The target is a nucleotidyltransferase family protein from Chlorobaculum.

Target sequence: MEIPLDMLRTICKECSVRKLSIVGSIARGDEGPESDVDLLVEFKRQGSPLRQYMETKKRFEKLFHRKVDLIERSAMRNKRFEASVLQDEKVIYEA

Starting nanobody, numbered sequentially along the chain: QVQLVESGGGLVQAGGSLRLSCAASGSISSFGAVGWYRQAPGKQRELVAVILNSGLRLYADSVEGRSTISSDNAKNTVYLQLSSLKPEDTAVYYCNAGPSRSSFPSEDGGYWGQGTQVTVSS

Computed backbone of the complex, before any changes:
């Protein structure tokens, strides 16, 4: 899978992303050609508006040409789920 | 300490091709990512391509369609194949590896090579 680096950076800047990571099957390298893209995001400001979240997700779906599951880092409240997500994390953007 | 050594640079005519190599003194699979930067005279250093240990590849627009990043874990080497070279591609090319399995290449961390000069004549 190949990603346009400049567009990735542009989306992150315009959507106020501080940190973006790939998680799940793509991070492990065991995805199929149609796998969803699981992203872990941290926005620069606490509590993104729903509109910003949905626009960010939509822009990444256009970039990756796949469905994106966008997980906010600040929204993870279950320690077991958080540990599972972080085990495979691969950072692809950090402001 | 991990050492990175770039090679494969040189003088080439416009339209030509080169393969750059970044050889590591340790296992490259233990890095989360390896990236190639370049710095042309009078310009800021720019990130041009990255390969993650998952096989995910990222390319800057300036080299999209004209470059392929790859790795050979048995040789502990990351390659950047450049084709359809233009005079604008003239630069010193550096590889960078983040210090941990989750690190992305950055100018303020990780391990750097000394660079290899690529010169493209018209």
């Amino acid at each position: 899978m190949e990603i346009p680096l400049d567009m990735l950076r542009t989306i992150c800047k315009e959507c106020s992303v501080r940190k973006l990571s790939i998680v799940g099957s793509i991070a492990r390298g065991d995805e199929g050609p149609e796998s969803d893209v699981d992203l872990l995001v941290e926005f620069k400001r606490q509590g993104s508006p729903l509109r910003q979240y949905m626009e960010t997700k939509k822009r990444f779906e256009k970039l990756f040409h796949r469905k994106v599951d966008l997980i906010e880092r600040s929204a993870m409240r279950n320690k077991r789920f958080e540990a599972s997500v972080l085990q495979d994390e691969k950072v692809i953007y950090e402001a | 300490q991990v050492q990175l050594v770039e090679s494969g640079g040189g003088l080439v005519q416009a339209g030509g091709s080169l393969r750059l190599s970044c050889a590591a003194s340790g296992s490259i699979s233990s890095f989360g990512a390896v990236g190639w930067y370049r710095q042309a005279p009078g310009k800021q250093r720019e990130l041009v391509a990255v390969i993650l240990n998952s096989g995910l590849r990222l390319y800057a627009d300036s080299v999209e369609g004209r470059s392929t990043i790859s790795s050979d874990n048995a040789k502990n080497t990351v390659y950047l194949q450049l084709s359809s070279l233009k005079p604008e591609d003239t630069a010193v090319y550096y590889c960078n590896a983040g210090p941990s399995r989750s690190s992305f290449p950055s100018e303020d961390g990780g391990y750097w090579g000394q660079g290899t000069q690529v010169t493209v004549s018209s």

Nothing here has been measured, and every structure and outcome is a computed prediction.

## Candidate 1: L56Y + R101T

Would L56Y + R101T make a stronger or a weaker binder than the starting design? Much weaker, the prediction suggests. In the starting nanobody, Leu56 in CDR2 rests against the target's Met1, Ile3 and Ile22, while Arg101 in CDR3 lies near the like-charged target residue Lys90. The candidate has no reliable bound pose, so its contacts cannot be read. Tyrosine may be too bulky for that hydrophobic patch, but the paired substitutions cannot be judged separately. The starting sequence remains the working design.

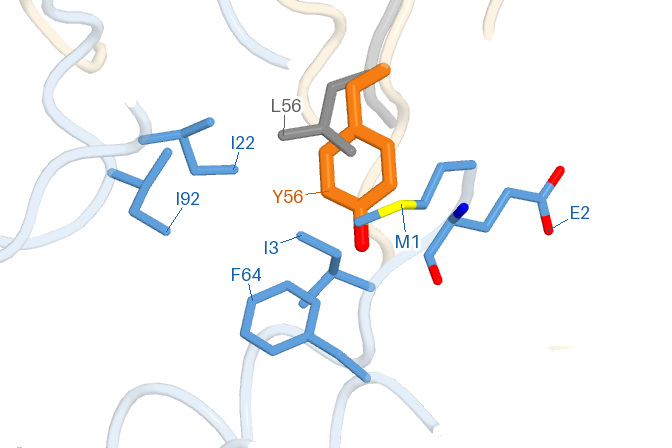
L56Y, laid onto the earlier design's pose near target Met1, Ile3 and Ile22, with the old side chain gray, the new one orange and target residues blue. The close-ups each come from a single predicted structure, whose polar contacts are dashed; some don't hold up in repeat predictions, and the text doesn't count them.

## Candidate 2: S102N

Does S102N, in CDR3, make the binder stickier to the target? Yes, it is predicted to be stickier. Ser102 only grazes the target's Glu89 and Val91, whereas Asn102 forms a backbone-to-backbone hydrogen bond with Val91. Because that bond uses the main chain, asparagine probably helps indirectly, by settling the loop against the target's strand. S102N enters the working design.

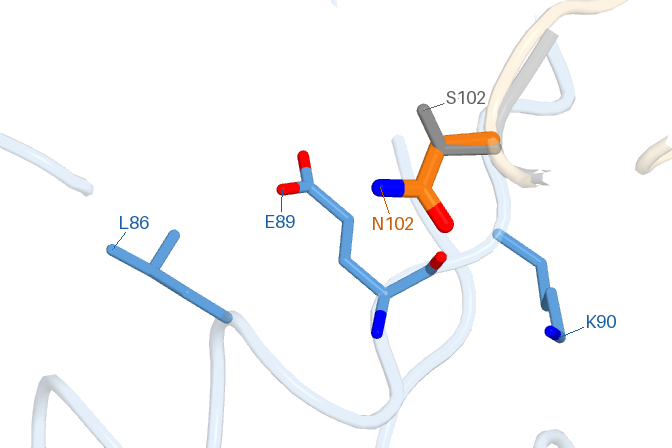
S102N beside target Leu86, Glu89 and Lys90.

## Candidate 3: S103R

Does the S103R candidate lose affinity for the target? Yes, the predicted loss is large. Ser103 in CDR3 has no steady contact to give up, yet with arginine there the complex has no dependable pose. The contacts offer no explanation, though a long, charged side chain might disturb the loop. The working design keeps serine.

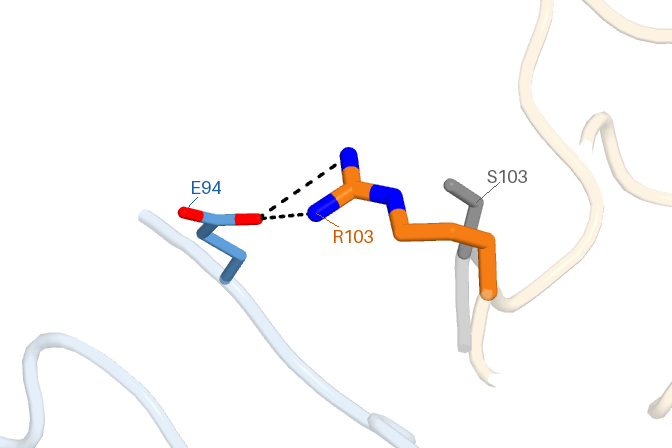
S103R with target Glu94.

## Candidate 4: F104V

Does F104V bind more tightly or more loosely than the working design? Far more loosely, as modelled. The binder's Phe104, in CDR3, lies against Val91 and Ile92 on a target strand, and with valine no convincing pose emerges. Valine is hydrophobic too, but it probably lacks the reach and broad face of the ring. Phenylalanine stays.

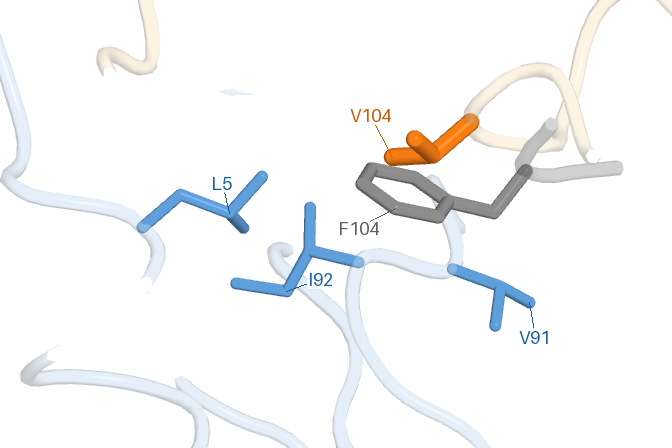
F104V near target Leu5, Val91 and Ile92.

## Candidate 5: L56I

Would L56I be a step backward? No, it is predicted to be a step forward. Leu56 touches the target's Met1, Ile3 and Ile22; Ile56 keeps Ile3 and Ile22 and trades Met1 for Ile26, in a helix. Isoleucine has the same size as leucine but branches closer to the backbone, a shape that may fit this patch better.

The gain comes even though the binder's Ser54 leaves target Ala27 and its Asn102 loses the backbone bond to Val91. L56I joins S102N in the working design.

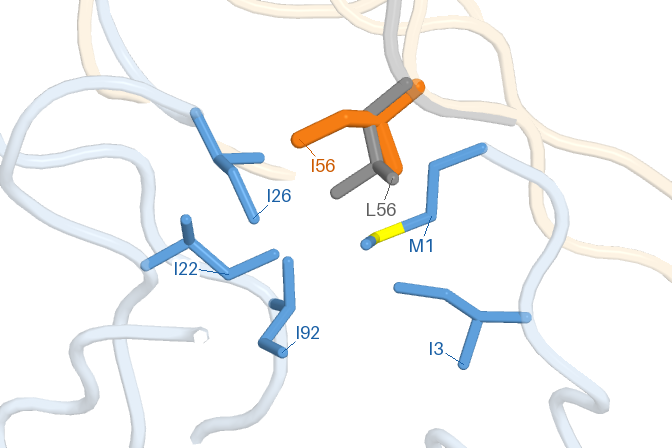
L56I among target Met1, Ile3, Ile22, Ile26 and Ile92.

## Candidate 6: S103R

With Ile56 in place, would S103R help or hurt the interaction? It is expected to hurt. Where Ser103 makes no lasting contact, Arg103 forms a salt bridge with the target's Glu94. The pairing looks attractive, but an exposed salt bridge may not repay the cost of shedding water and fixing a flexible side chain in place. The substitution is dropped.

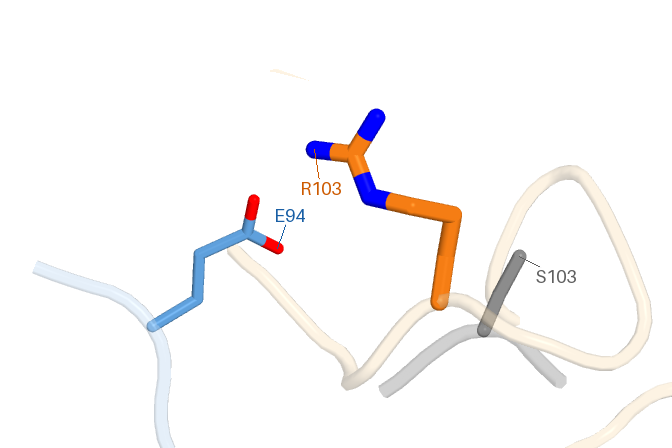
S103R and target Glu94.

## Candidate 7: N102V + F104I

Would N102V + F104I, both in CDR3, give a stronger or a weaker binder? A far weaker one, by prediction. Asn102 lightly brushes the target's Leu86, Glu89, Lys90 and Val91, while Val102 brushes only Val91. Ile104 gives up the phenylalanine's hold on Val91 and Ile92 and merely skims target Arg9.

Elsewhere, the binder's Ser54 regains Ala27 and its Arg101 comes near another positive target residue, Lys19, suggesting a shifted pose. Losing the ring is a plausible cause, as with F104V, but the change at 102 may contribute. Neither substitution is kept.

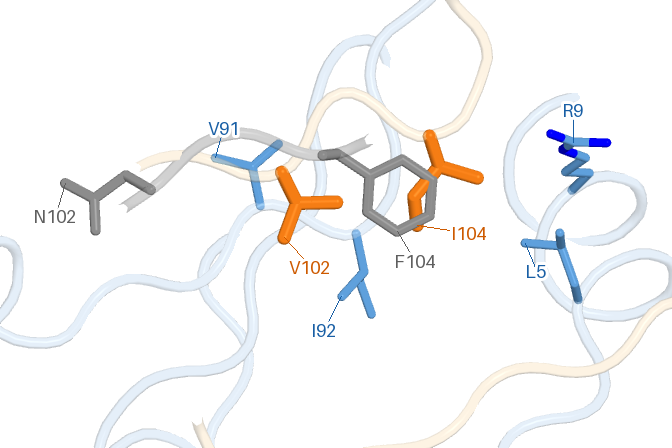
N102V + F104I, with the old binder laid onto the new pose, near target Leu5, Arg9, Val91 and Ile92.

## Candidate 8: N53S + L58F

Does N53S + L58F, both in CDR2, make the binder stickier? Yes, stickier according to the prediction. Ser53 gives up the hydrogen bond from Asn53 to the target's Lys90 and hardly meets that residue. Phe58 keeps the leucine's contacts with target Ile3 and Leu5 and also reaches Leu8 and Ile92, spanning the first helix and a strand near the chain's other end.

In CDR3, Asn102 recovers its backbone bond with Val91 and adds a hydrogen bond to the backbone of Glu89, while Phe104 gains Leu5. The binder's Ile56 loses Ile3. Fuller hydrophobic packing is a likely source of the gain, although neither substitution is tested alone. Both enter the working design.

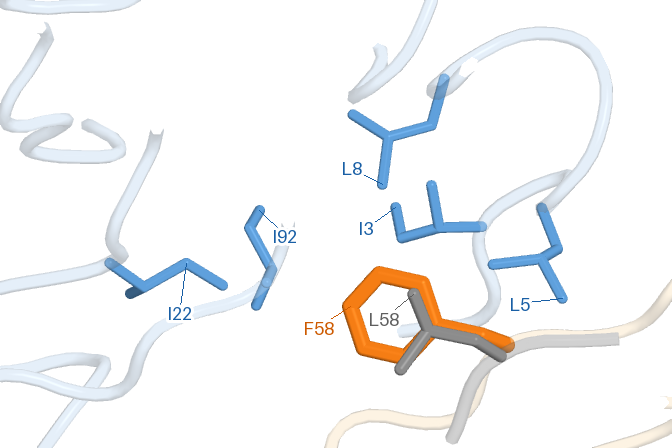
L58F among target Ile3, Leu5, Leu8, Ile22 and Ile92.

## Candidate 9: S103R

On this updated working design, does S103R lose affinity? Yes, predicted affinity falls. Ser103 just skims the target's Val91, and Arg103 again pairs with Glu94. The binder's Phe104 exchanges its packing on Val91 for a backbone hydrogen bond, and Asn102 loses its bond to Glu89. Arginine has now fared poorly in three backgrounds, perhaps because accommodating it unsettles CDR3. Serine stays.

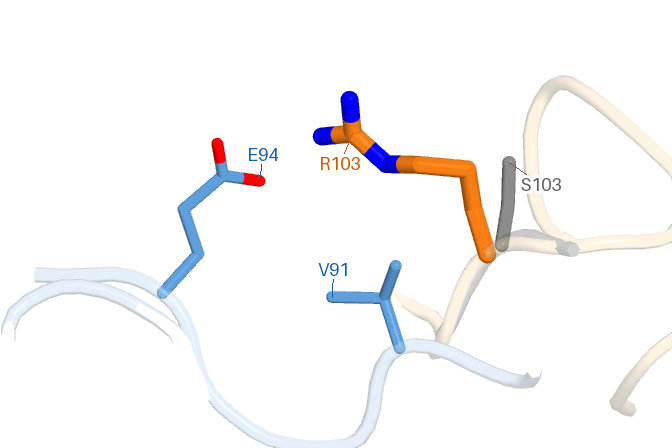
S103R near target Val91 and Glu94.

## Candidate 10: R101F

Does R101F bind more tightly or more loosely than the working design? More loosely, in the computed comparison. The substitution removes a positive charge near the target's Lys90 and sets a ring against Ile92, both seemingly useful changes. However, the binder's Asn102 loses its hydrogen bond to Glu89. The ring may also compete for a surface that Phe58 and Phe104 already use, though the contacts do not settle the cause. Arg101 is retained.

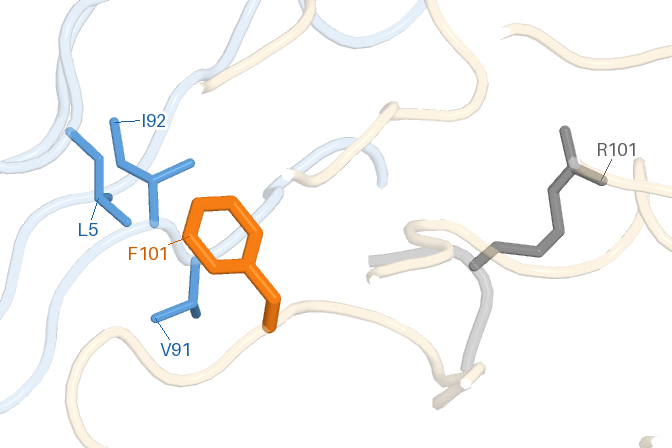
R101F, with the old binder laid onto the new pose, near target Leu5, Val91 and Ile92.

## Candidate 11: R57L

Would R57L, in CDR2, be a step backward? Yes, predicted binding worsens. Arg57 bonds backbone to backbone with the target's Met1 and Ile3, lies against Glu2 and forms a salt bridge with it. Leu57 preserves the backbone bonds and the packing but has no charge to offer. The lost salt bridge is thus the likely cost, and arginine stays.

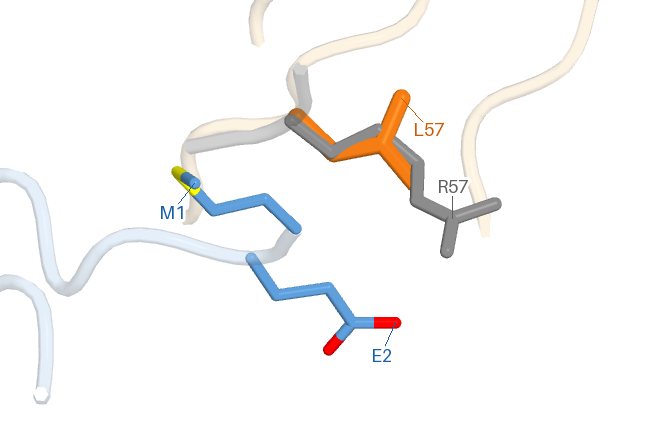
R57L beside target Met1 and Glu2.

## Candidate 12: R101Q

Would R101Q help or hurt the interaction? Neither, really, as far as the prediction goes. Neutral Gln101 removes the like-charge pairing with the target's Lys90 and makes only glancing contact with it. Any repulsion was probably mild, as it often is between flexible side chains in water. The working design is unchanged.

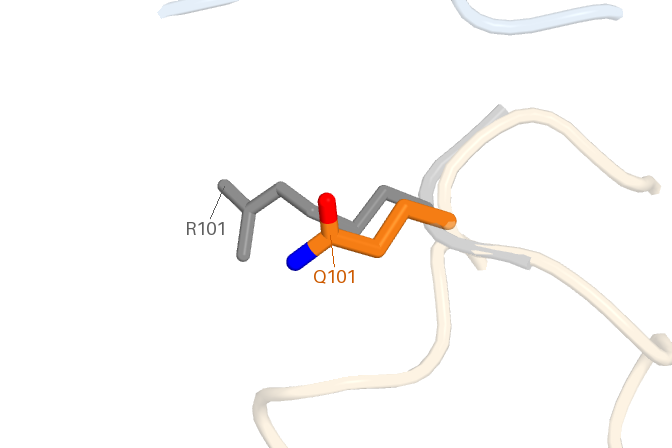
R101Q, with no target residue close enough to be drawn.

## Candidate 13: G32N + S53Y

Would G32N + S53Y make a stronger or a weaker binder? Much weaker, it seems from the prediction. In CDR1, Asn32 presses against the target's Lys90, which Gly32 only grazes. In CDR2, Tyr53 loses the serine's faint touch on Lys90 and finds no steady partner. The binder's Asn102 also loses its bond to Glu89.

Larger residues may crowd this region, or the loop may need the backbone freedom of glycine. The two effects cannot be separated, and both substitutions are discarded.

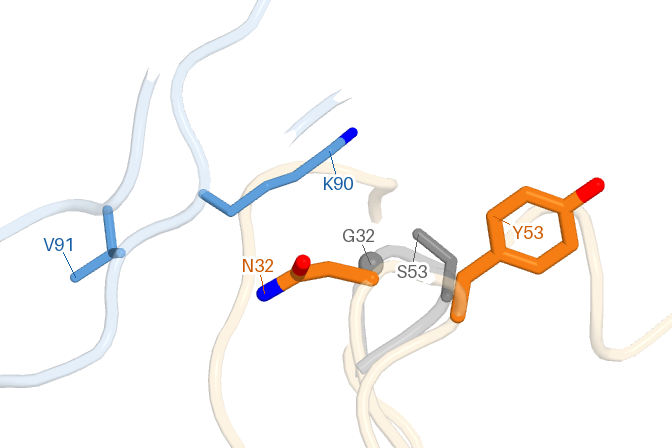
G32N + S53Y near target Lys90 and Val91.

## Candidate 14: R101N

Does R101N make the binder stickier? No, it is modelled as about equally sticky. Like glutamine, Asn101 removes the charge and scarcely reaches the target's Lys90. The binder's Asn102 loses its hydrogen bond to Glu89 with no evident net penalty, so that loss alone is unlikely to explain the R101F result. The working design keeps Arg101.

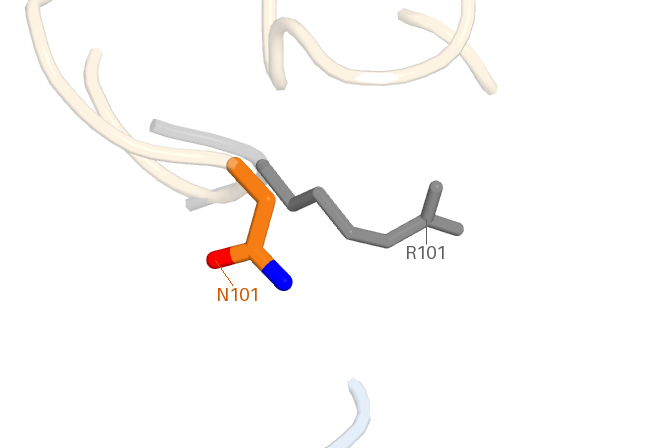
R101N, with no target residue near enough to be shown.

## Candidate 15: F104L

Does the F104L candidate lose affinity? Yes, a great deal of predicted affinity is lost. Phe104 now covers the target's Leu5, Val91 and Ile92, and with leucine no trustworthy pose is found. Leucine reaches farther than valine yet does not stand in for the ring either, suggesting that this site needs a large, flat surface. Phe104 remains.

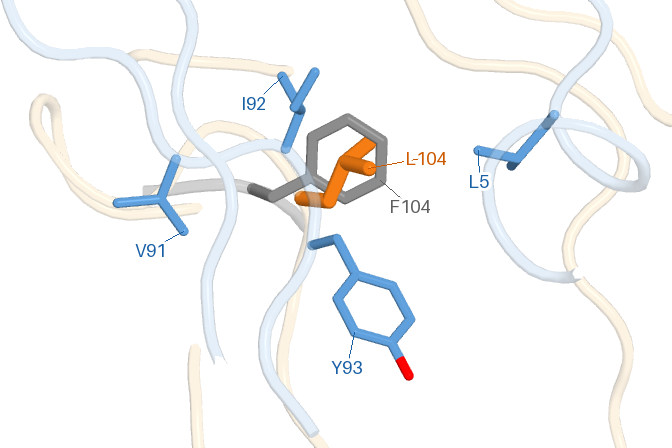
F104L near target Leu5, Val91, Ile92 and Tyr93.

## Candidate 16: F58Q

Does F58Q bind more tightly or more loosely than the working design? The expected binding is looser. Of the ring's target partners, Ile3, Leu5, Leu8 and Ile92, Gln58 packs only against Leu5, although it adds a hydrogen bond to the backbone of Ile92.

The surroundings adjust as well. The binder's Leu52 and Ser54 meet Lys90, Ile56 trades Ile26 for Ile3, and Asn102 loses its bonds to Glu89 and Val91. A polar amide appears to be a poor replacement for a ring in such a nonpolar site, and Phe58 is kept.

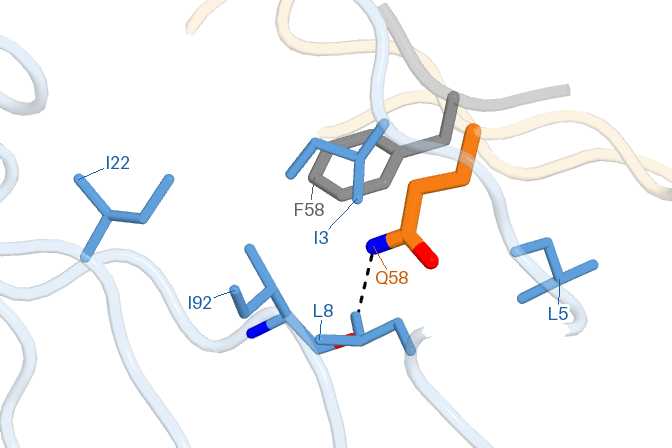
F58Q among target Ile3, Leu5, Leu8, Ile22 and Ile92.

## Candidate 17: R101S

Would R101S be a step backward? No, the prediction is more like standing still. Ser101 lacks the arginine's charge and has only fleeting contact with the target's Lys90, while the binder's Asn102 again loses its bond to Glu89. Arginine, glutamine, asparagine and serine all perform alike, so this side chain probably contributes little. The working design stays as it is.

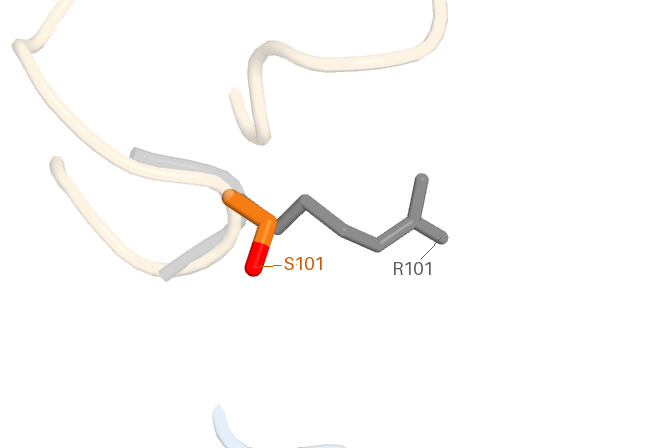
R101S, with no target residue lying close enough to be drawn.

## Candidate 18: R57S

Would R57S help or hurt the interaction? It is predicted to hurt badly. Ser57 retains the backbone hydrogen bonds to the target's Met1 and Ile3, but loses both the salt bridge and the packing with Glu2. Leucine, which keeps that packing, costs less. The comparison suggests that arginine contributes through its long carbon chain as well as its charged tip. Arg57 stays.

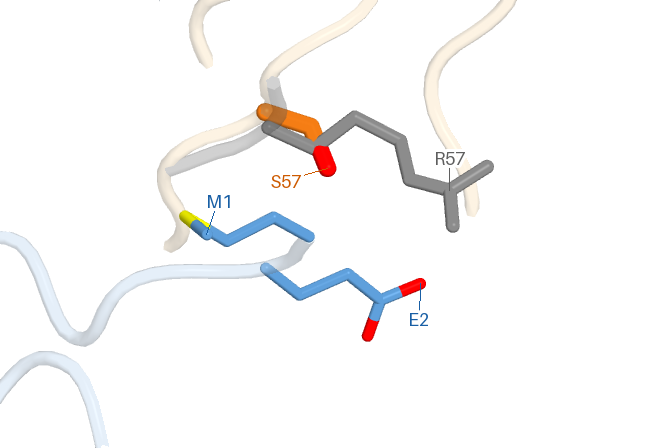
R57S beside target Met1 and Glu2.

## The final design

The best design overall carries N53S + L56I + L58F + S102N. It is predicted to bind far better than the starting nanobody, and its interface is modelled with confidence.

Final sequence: QVQLVESGGGLVQAGGSLRLSCAASGSISSFGAVGWYRQAPGKQRELVAVILSSGIRFYADSVEGRSTISSDNAKNTVYLQLSSLKPEDTAVYYCNAGPSRNSFPSEDGGYWGQGTQVTVSS

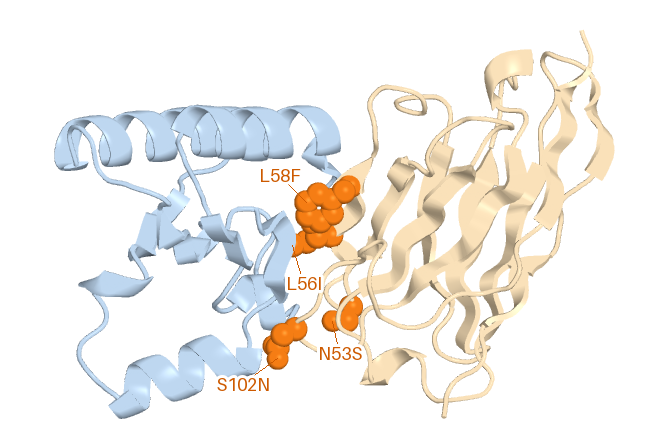
The whole final complex, with the target pale blue, the binder pale orange and the side chains that differ from the start as orange spheres.

## What this target wants

The predictions favor a binder that pairs with the target's exposed backbone and covers the hydrophobic surface beside it. In CDR2, Arg57 and Tyr59 hydrogen-bond to the main chain of target Met1, Ile3 and Leu5. In CDR3, Asn102, preferred to serine, bonds to the main chain of Glu89 and Val91. Framework residues Leu47 and Asp61 add contacts with Leu5 and Asp6, though their importance is untested.

Among binder side chains, the predictions favor isoleucine at 56 against Met1, Ile22 and Ile26, and a long, positive residue at 57 against Glu2. They favor phenylalanine at 58, across Ile3, Leu5, Leu8 and Ile92, and at 104, on Leu5, Val91 and Ile92. Position 101 tolerates a range of polar residues.

They disfavor smaller aliphatic residues at 104, glutamine at 58, uncharged replacements at 57, phenylalanine at 101 and arginine at 103, even when it makes a salt bridge. Tyrosine at 53 or 56, asparagine at 32 and valine at 102 call for caution, but each appears only in a paired substitution and cannot be blamed alone.